Engineer: The target is a DUF2489 domain-containing protein from Dyella: MSGYANSIVLQHLEQALRDLLSGRGSLTEGVRDVVQWARSNHGLDDEHFRIFVGVDSDTDRFPLGAVREKWSEGALREVDAERLVAENHYRELVMDSSRSLLEAVVAIRPKATYTDPRLG

The starting nanobody, numbered sequentially along its chain, is: QVQLVESGGGLVQAGGSLRLSCAASGFTGSIVFMYWYRQAPGKEREWVAAIYSGGGRTEYADSVKGRFTISRDNAKNTVYLQMNSLKPEDTAVYYCYVYYGGKYWGQGTQVTVSA

Folding the sequences together gives this model.
């Protein structure tokens, strides 16, 4: 099994990348999602994830989801402002890397009988 | 203006050591991550090592783990690559890389390891 790309990992990567490229959710969320799969058996060259790991190292300090309940309203306003600045700083890099990684995912994902690109 | 300048390359026998430096200038803010890459003749550029701003966290390519150490002097905006137990397959031009509102590469420094 370790010699084969995990189709579930590739499916999750594809979804995360398509969400990033379509602007669904925040850039911080999307980068974090991609990085969580970087350590899985994806069958891809690790270089594809290099930039995402780098960006995540700056953005992993921003609270998302339930963790935000542990922060005061004033602290959230401040950190959310910082998050938007960081997201603008990294946006072009993340979008370029997402397009490249998505191409690689599509190239190696398990293939069914091809029927319709709308399924992607 | 942002600049990256590598230095410390040279000729060395197998088993020897070199220390590369990458001096960064012209940055007005913190550089969060810095990478070393290398490119051997006729090959694609490959990642070698990373250092991140938080806590000195580092990562290495499998081919160099245990032999190379990346470190950073934030006061000097300089990243180092200590290369020990060098092998002929380490022969390459070594580049540092930074992202800071754009992609920045140094000019490269040649490392040649003779048998």
């Amino acid at each position: 099994m370790s010699g084969y790309a995990n189709s579930i990992v590739l499916q999750h990567l594809e979804q995360a990348l398509r969400d990033l490229l379509s602007g669904r959710g925040s850039l911080t969320e999307g980068v974090r999602d991609v990085v969580q799969w970087a350590r899985s058996n994806h069958g891809l060259d690790d270089e594809h994830f290099r930039i995402f790991v780098g960006v995540d190292s700056d953005t992993d300090r921003f609270p998302l989801g339930a963790v935000r309940e542990k922060w005061s309203e004033g602290a959230l306003r401040e950190v959310d402002a910082e998050r938007l600045v960081a997201e603008n700083h990294y946006r072009e890099l993340v979008m370029d890397s997402s397009r490249s990684l998505l191409e690689a995912v599509v190239a190696i994902r398990p293939k069914a009988t091809y029927t319709d690109p709308r399924l992607g | 203006q942002v600049q990256l300048v590598e230095s410390g390359g040279g000729l060395v026998q197998a088993g020897g050591s070199l220390r590369l430096s990458c001096a960064a200038s012209g940055f007005t803010g913190s550089i969060v991550f810095m990478y070393w890459y290398r490119q051997a003749p006729g090959k694609e550029r490959e990642w070698v090592a990373a250092i991140y701003s938080g806590g000195g966290r580092t990562e290495y390519a499998d081919s160099v783990k245990g032999r190379f150490t990346i470190s950073r002097d934030n006061a000097k905006n300089t990243v180092y690559l200590q290369m020990n137990s060098l092998k002929p397959e380490d022969t390459a031009v070594y580049y540092c890389y930074v992202y800071y509102g754009g992609k920045y590469w140094g000019q490269g420094t040649q490392v040649t390891v003779s048998a």

Where do they meet?

Analyst: On a largely helical surface spanning target E47 to D58 and H89 to L93, which the binder reaches with its three CDRs and framework residues Y37 and W47. All structures and binding effects here are predictions, not experimental findings.

Engineer: Binder F33, in CDR1, rests on target G54. By your estimate, does F33N strengthen, weaken or preserve binding?

Analyst: Weakens it greatly, by this estimate. N33 hydrogen-bonds to target G54's backbone, but binder Y35 loses its bond there and Y37 loses target E47. New contacts from binder Y35 and W47 apparently don't compensate. Glycine leaves an exposed patch that a flat ring probably covers better.

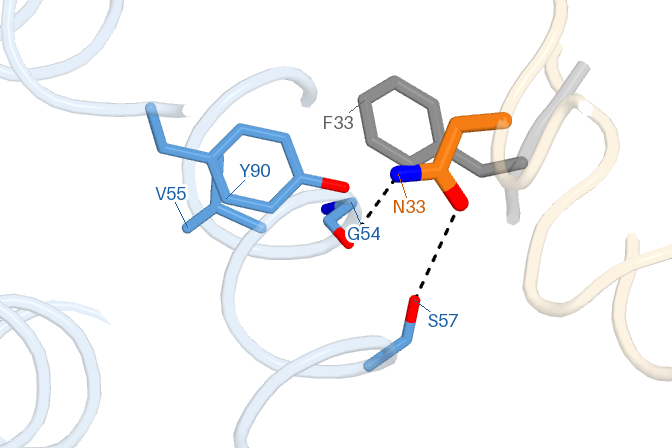
F33N near target G54, V55, S57 and Y90, with the old side chain gray, the new one orange and target residues blue. These views use one predicted model apiece and draw its polar contacts as dashes; only those that persist from model to model count as bonds in the text.

Engineer: Binder Y35 hydrogen-bonds to the backbone of target R50 and G54, Y52 covers target V53, G54 and S57, and Y99 touches target H89, Y90 and L93. Assume Y35F/Y52I/Y99S were introduced. Is binding predicted to drop?

Analyst: Yes, steeply, and no reliable arrangement emerges. A hydroxyl and two rings disappear together, so no single substitution can be blamed.

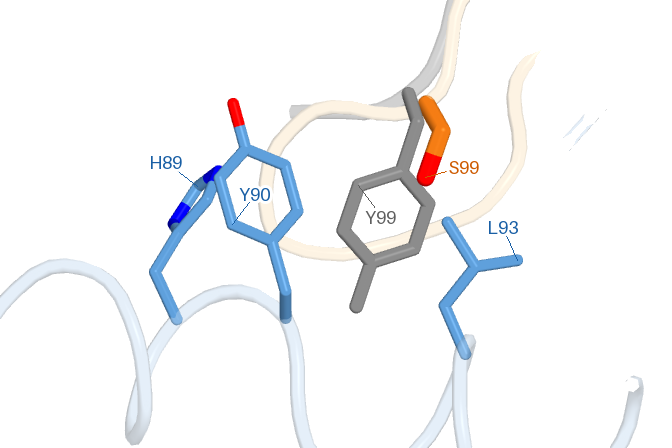
Y99S, overlaid on the earlier pose, near target H89, Y90 and L93.

Engineer: Besides packing, binder Y99 in CDR3 hydrogen-bonds to target H89's backbone. Assess whether Y99H alone damages binding.

Analyst: It does; predicted binding suffers badly, with no dependable pose. Histidine is shorter and more polar, and probably cannot reproduce tyrosine's reach and packing.

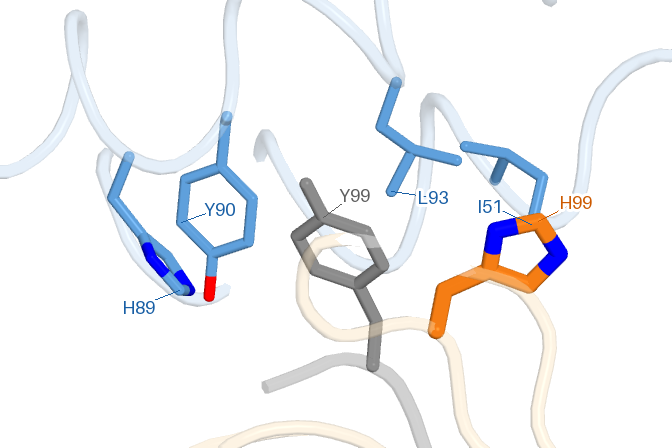
Y99H near target I51, H89, Y90 and L93.

Engineer: Binder K103, in CDR3, only grazes target L93 and D96. How does K103Q fare against the baseline?

Analyst: It fares better in the prediction and becomes the baseline. Q103 packs against target L93, where a neutral side chain may settle more easily than a charged one.

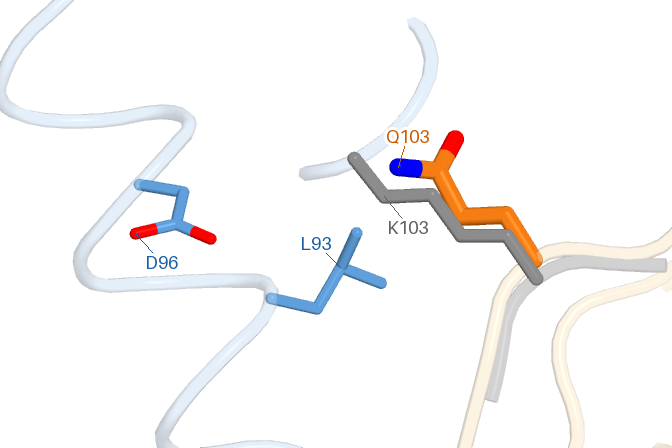
K103Q near target L93 and D96.

Engineer: Binder V32, in CDR1, leans on target D58. Would V32A bind better or worse than the baseline?

Analyst: Better, as modelled, so it is carried forward. A32 still touches target D58, and binder F33 now reaches target Y90. Less bulk may let the loop sit closer.

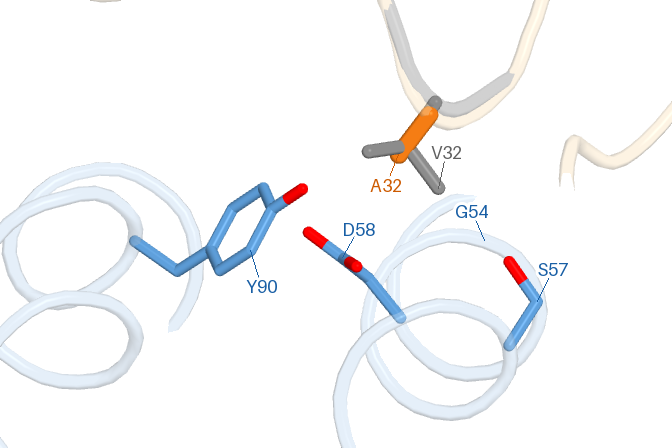
V32A near target G54, S57, D58 and Y90.

Engineer: Binder Y97, in CDR3, lies against target I51. Tighter or looser binding after Y97N?

Analyst: Looser, by prediction. N97 holds no lasting contact with the target, probably being too short and polar to cover isoleucine.

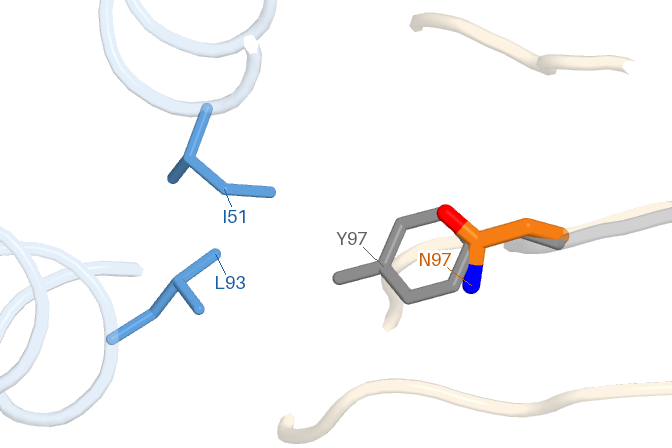
Y97N near target I51 and L93.

Engineer: Binder Y52, in CDR2, lies along the helix around target V53 and S57. What is your estimate for Y52V?

Analyst: It greatly weakens predicted binding, and the binder cannot be placed with confidence. Valine is hydrophobic but likely too small to span that stretch.

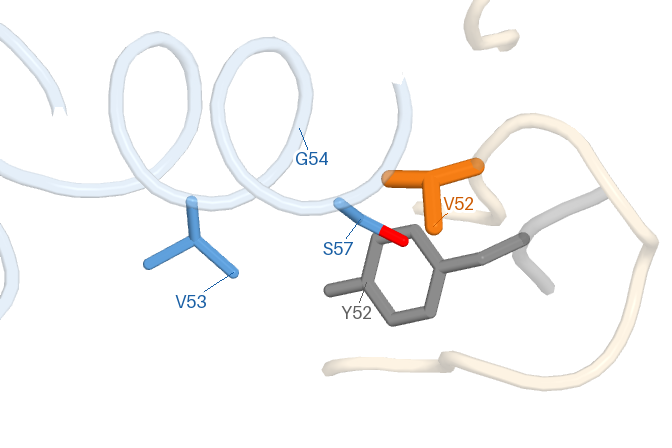
Y52V near target V53, G54 and S57.

Engineer: Binder A32 touches target D58, F33 covers target G54, V55 and Y90, and R57 in CDR2 brushes target S57. With A32W/F33Q/R57Q, is binding predicted to drop?

Analyst: Yes, sharply, leaving no trustworthy pose. Crowding at position 32 and losing the ring at 33 are both plausible, but these substitutions can't be separated.

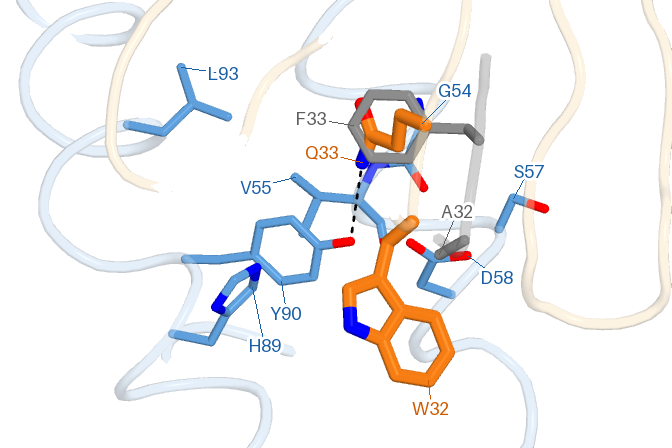
F33Q and A32W near target G54, V55, S57, D58, H89, Y90 and L93.

Engineer: Binder F33 and R57 keep those contacts, and G101 in CDR3 skims target H89. Assess whether F33W/R57F/G101W damages binding.

Analyst: It does; computed binding suffers heavily and the placement is uncertain. Each position gets a bulky ring, and any of them might not fit.

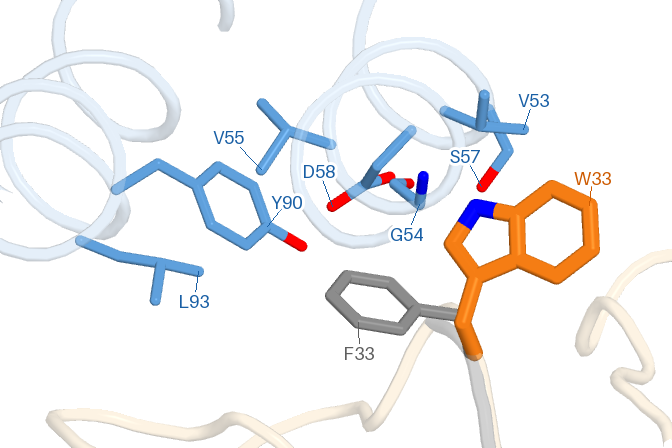
F33W, overlaid on the earlier pose, near target V53, G54, V55, S57, D58, Y90 and L93.

Engineer: Binder G54 and G55, in CDR2, make no persistent contact, while Y100 in CDR3 rests on target H89. How does G54R/G55S/Y100D fare?

Analyst: Better, in the prediction, and all three enter the baseline. R54 forms a salt bridge with target D60, hydrogen-bonds to target S57's backbone and packs against target R61 despite their like charges. Binder S55 stays unengaged, D100 only grazes target H89, and F33 loses target Y90. The arginine's contacts could explain the gain, but no variant isolates it.

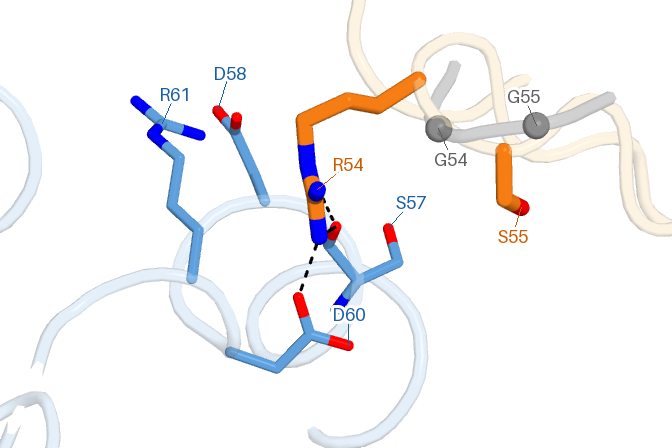
G54R and G55S near target S57, D58, D60 and R61.

Engineer: Binder Y99 still sits against target H89, Y90 and L93. Would Y99E bind better or worse than the baseline?

Analyst: Far worse, as modelled, with no settled pose. Like histidine, glutamate lacks tyrosine's phenol ring, and its charge probably suits this partly hydrophobic patch poorly.

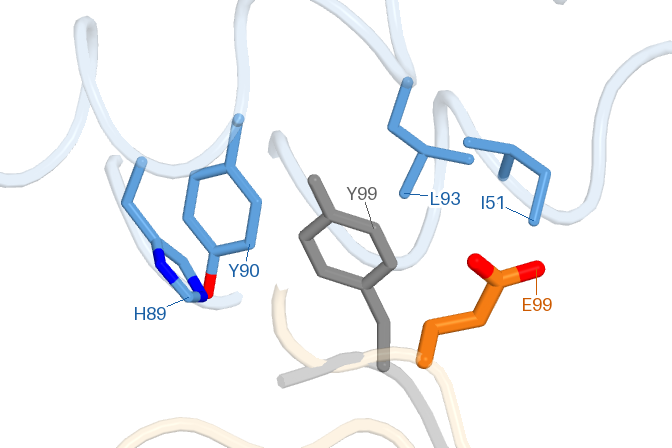
Y99E near target I51, H89, Y90 and L93.

Engineer: Binder F33 covers target G54 and V55, D100 brushes target H89, and G102 in CDR3 has no regular partner. Tighter or looser after F33I/D100S/G102S?

Analyst: Much looser, by prediction, and no convincing complex forms. Branched isoleucine may not lie flat as phenylalanine does, though either serine could contribute.

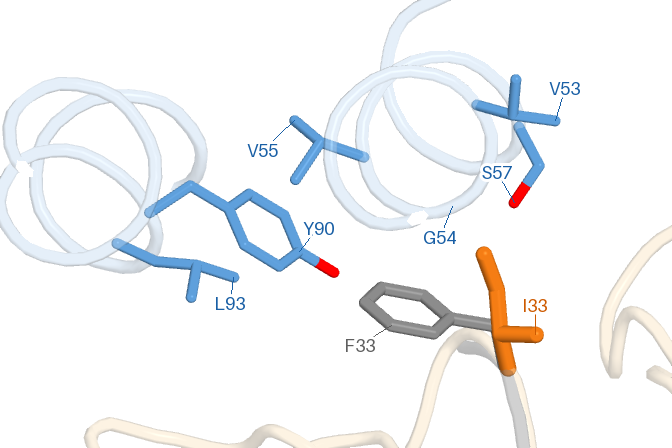
F33I, overlaid on the earlier pose, near target V53, G54, V55, S57, Y90 and L93.

Engineer: Binder F33 and D100 remain as they were, and Y97 lies on target I51. Does F33W/Y97D/D100S strengthen, weaken or preserve binding?

Analyst: Weakens it greatly, by this estimate, with no reliable pose. Aspartate at 97 would echo asparagine's poor cover of target I51, but the other substitutions may also matter.

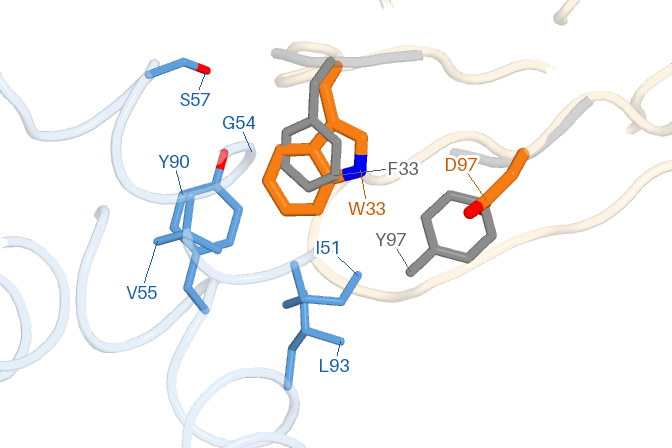
F33W and Y97D, overlaid on the earlier pose, near target I51, G54, V55, S57, Y90 and L93.

Engineer: Binder Y35, in CDR1, bonds to the backbone of target R50 and G54, R54 pairs with target D60, and E59 in CDR2 grazes target V53. Assume Y35H/R54K/E59D. Is binding predicted to drop?

Analyst: Yes, by a lot. H35 still touches target R50 but loses the backbone bonds. K54 pairs with target D58 instead, loses the bond to target S57 and stays near the positive target R61. Binder D59 still just grazes target V53. The lost hydrogen bonds may be responsible, though no substitution is isolated.

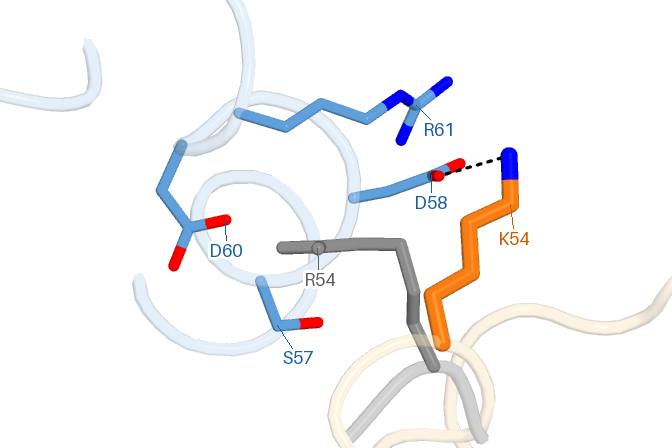
R54K near target S57, D58, D60 and R61.

Engineer: Binder Y52 now packs on target V53 and S57. Assess whether Y52Q damages binding.

Analyst: It does; predicted binding suffers greatly. Q52 keeps target S57 but loses V53. Taken with valine, this suggests the position needs a broad ring.

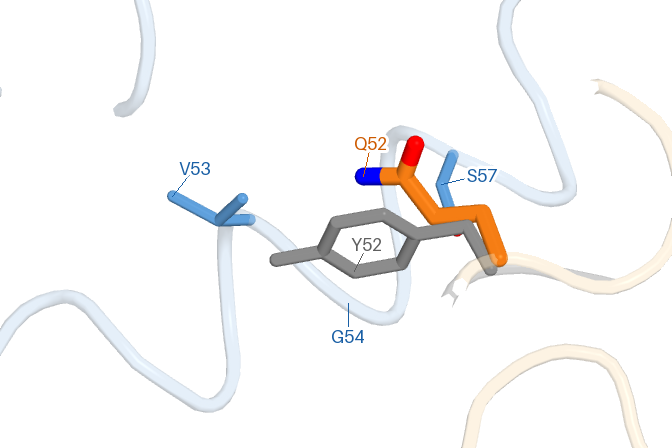
Y52Q near target V53, G54 and S57.

Engineer: Binder G101 lightly touches target H89. How does G101E fare?

Analyst: About equally, in the prediction, so the baseline stays. E101 also just skims target H89, suggesting a peripheral position with room for glutamate.

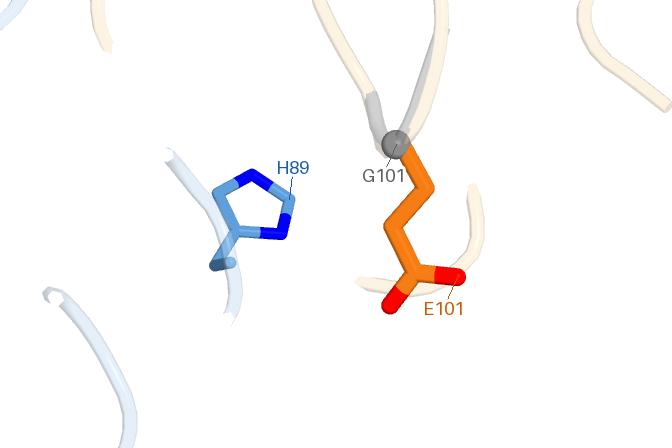
G101E near target H89.

Engineer: Which design is best overall, and what does this target want?

Analyst: The best carries V32A/G54R/G55S/Y100D/K103Q, with a confidently modelled interface and far better predicted binding than the start: QVQLVESGGGLVQAGGSLRLSCAASGFTGSIAFMYWYRQAPGKEREWVAAIYSRSGRTEYADSVKGRFTISRDNAKNTVYLQMNSLKPEDTAVYYCYVYDGGQYWGQGTQVTVSA

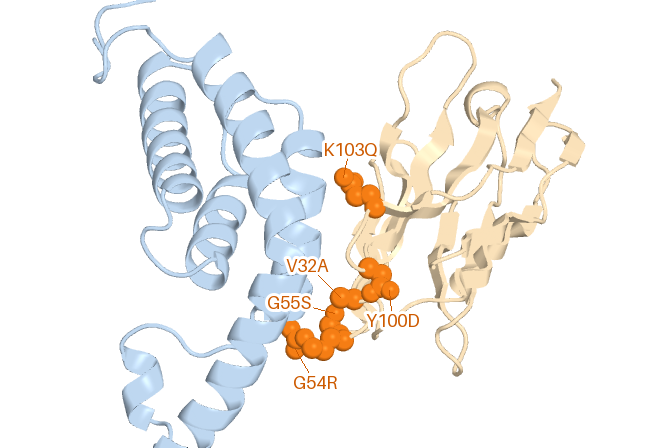
The whole final complex, target pale blue and binder pale orange, with side chains that differ from the start as orange spheres.

Analyst: The predictions favor an aromatic core on the binder: F33 over target G54 and V55, Y52 on target V53 and S57, Y97 on target I51, and Y99 against target H89, Y90 and L93. Binder Y35 adds backbone hydrogen bonds, though it is only ever replaced alongside other residues. Framework Y37 and W47 meet target E47 and R50, but are untested.

Around that core, the predictions favor small alanine at binder position 32, neutral glutamine at 103 and, less certainly, arginine at 54 reaching target D60. They argue against smaller or more polar replacements for the rings at 33, 52, 97 and 99, and every combination that adds a tryptophan fares far worse.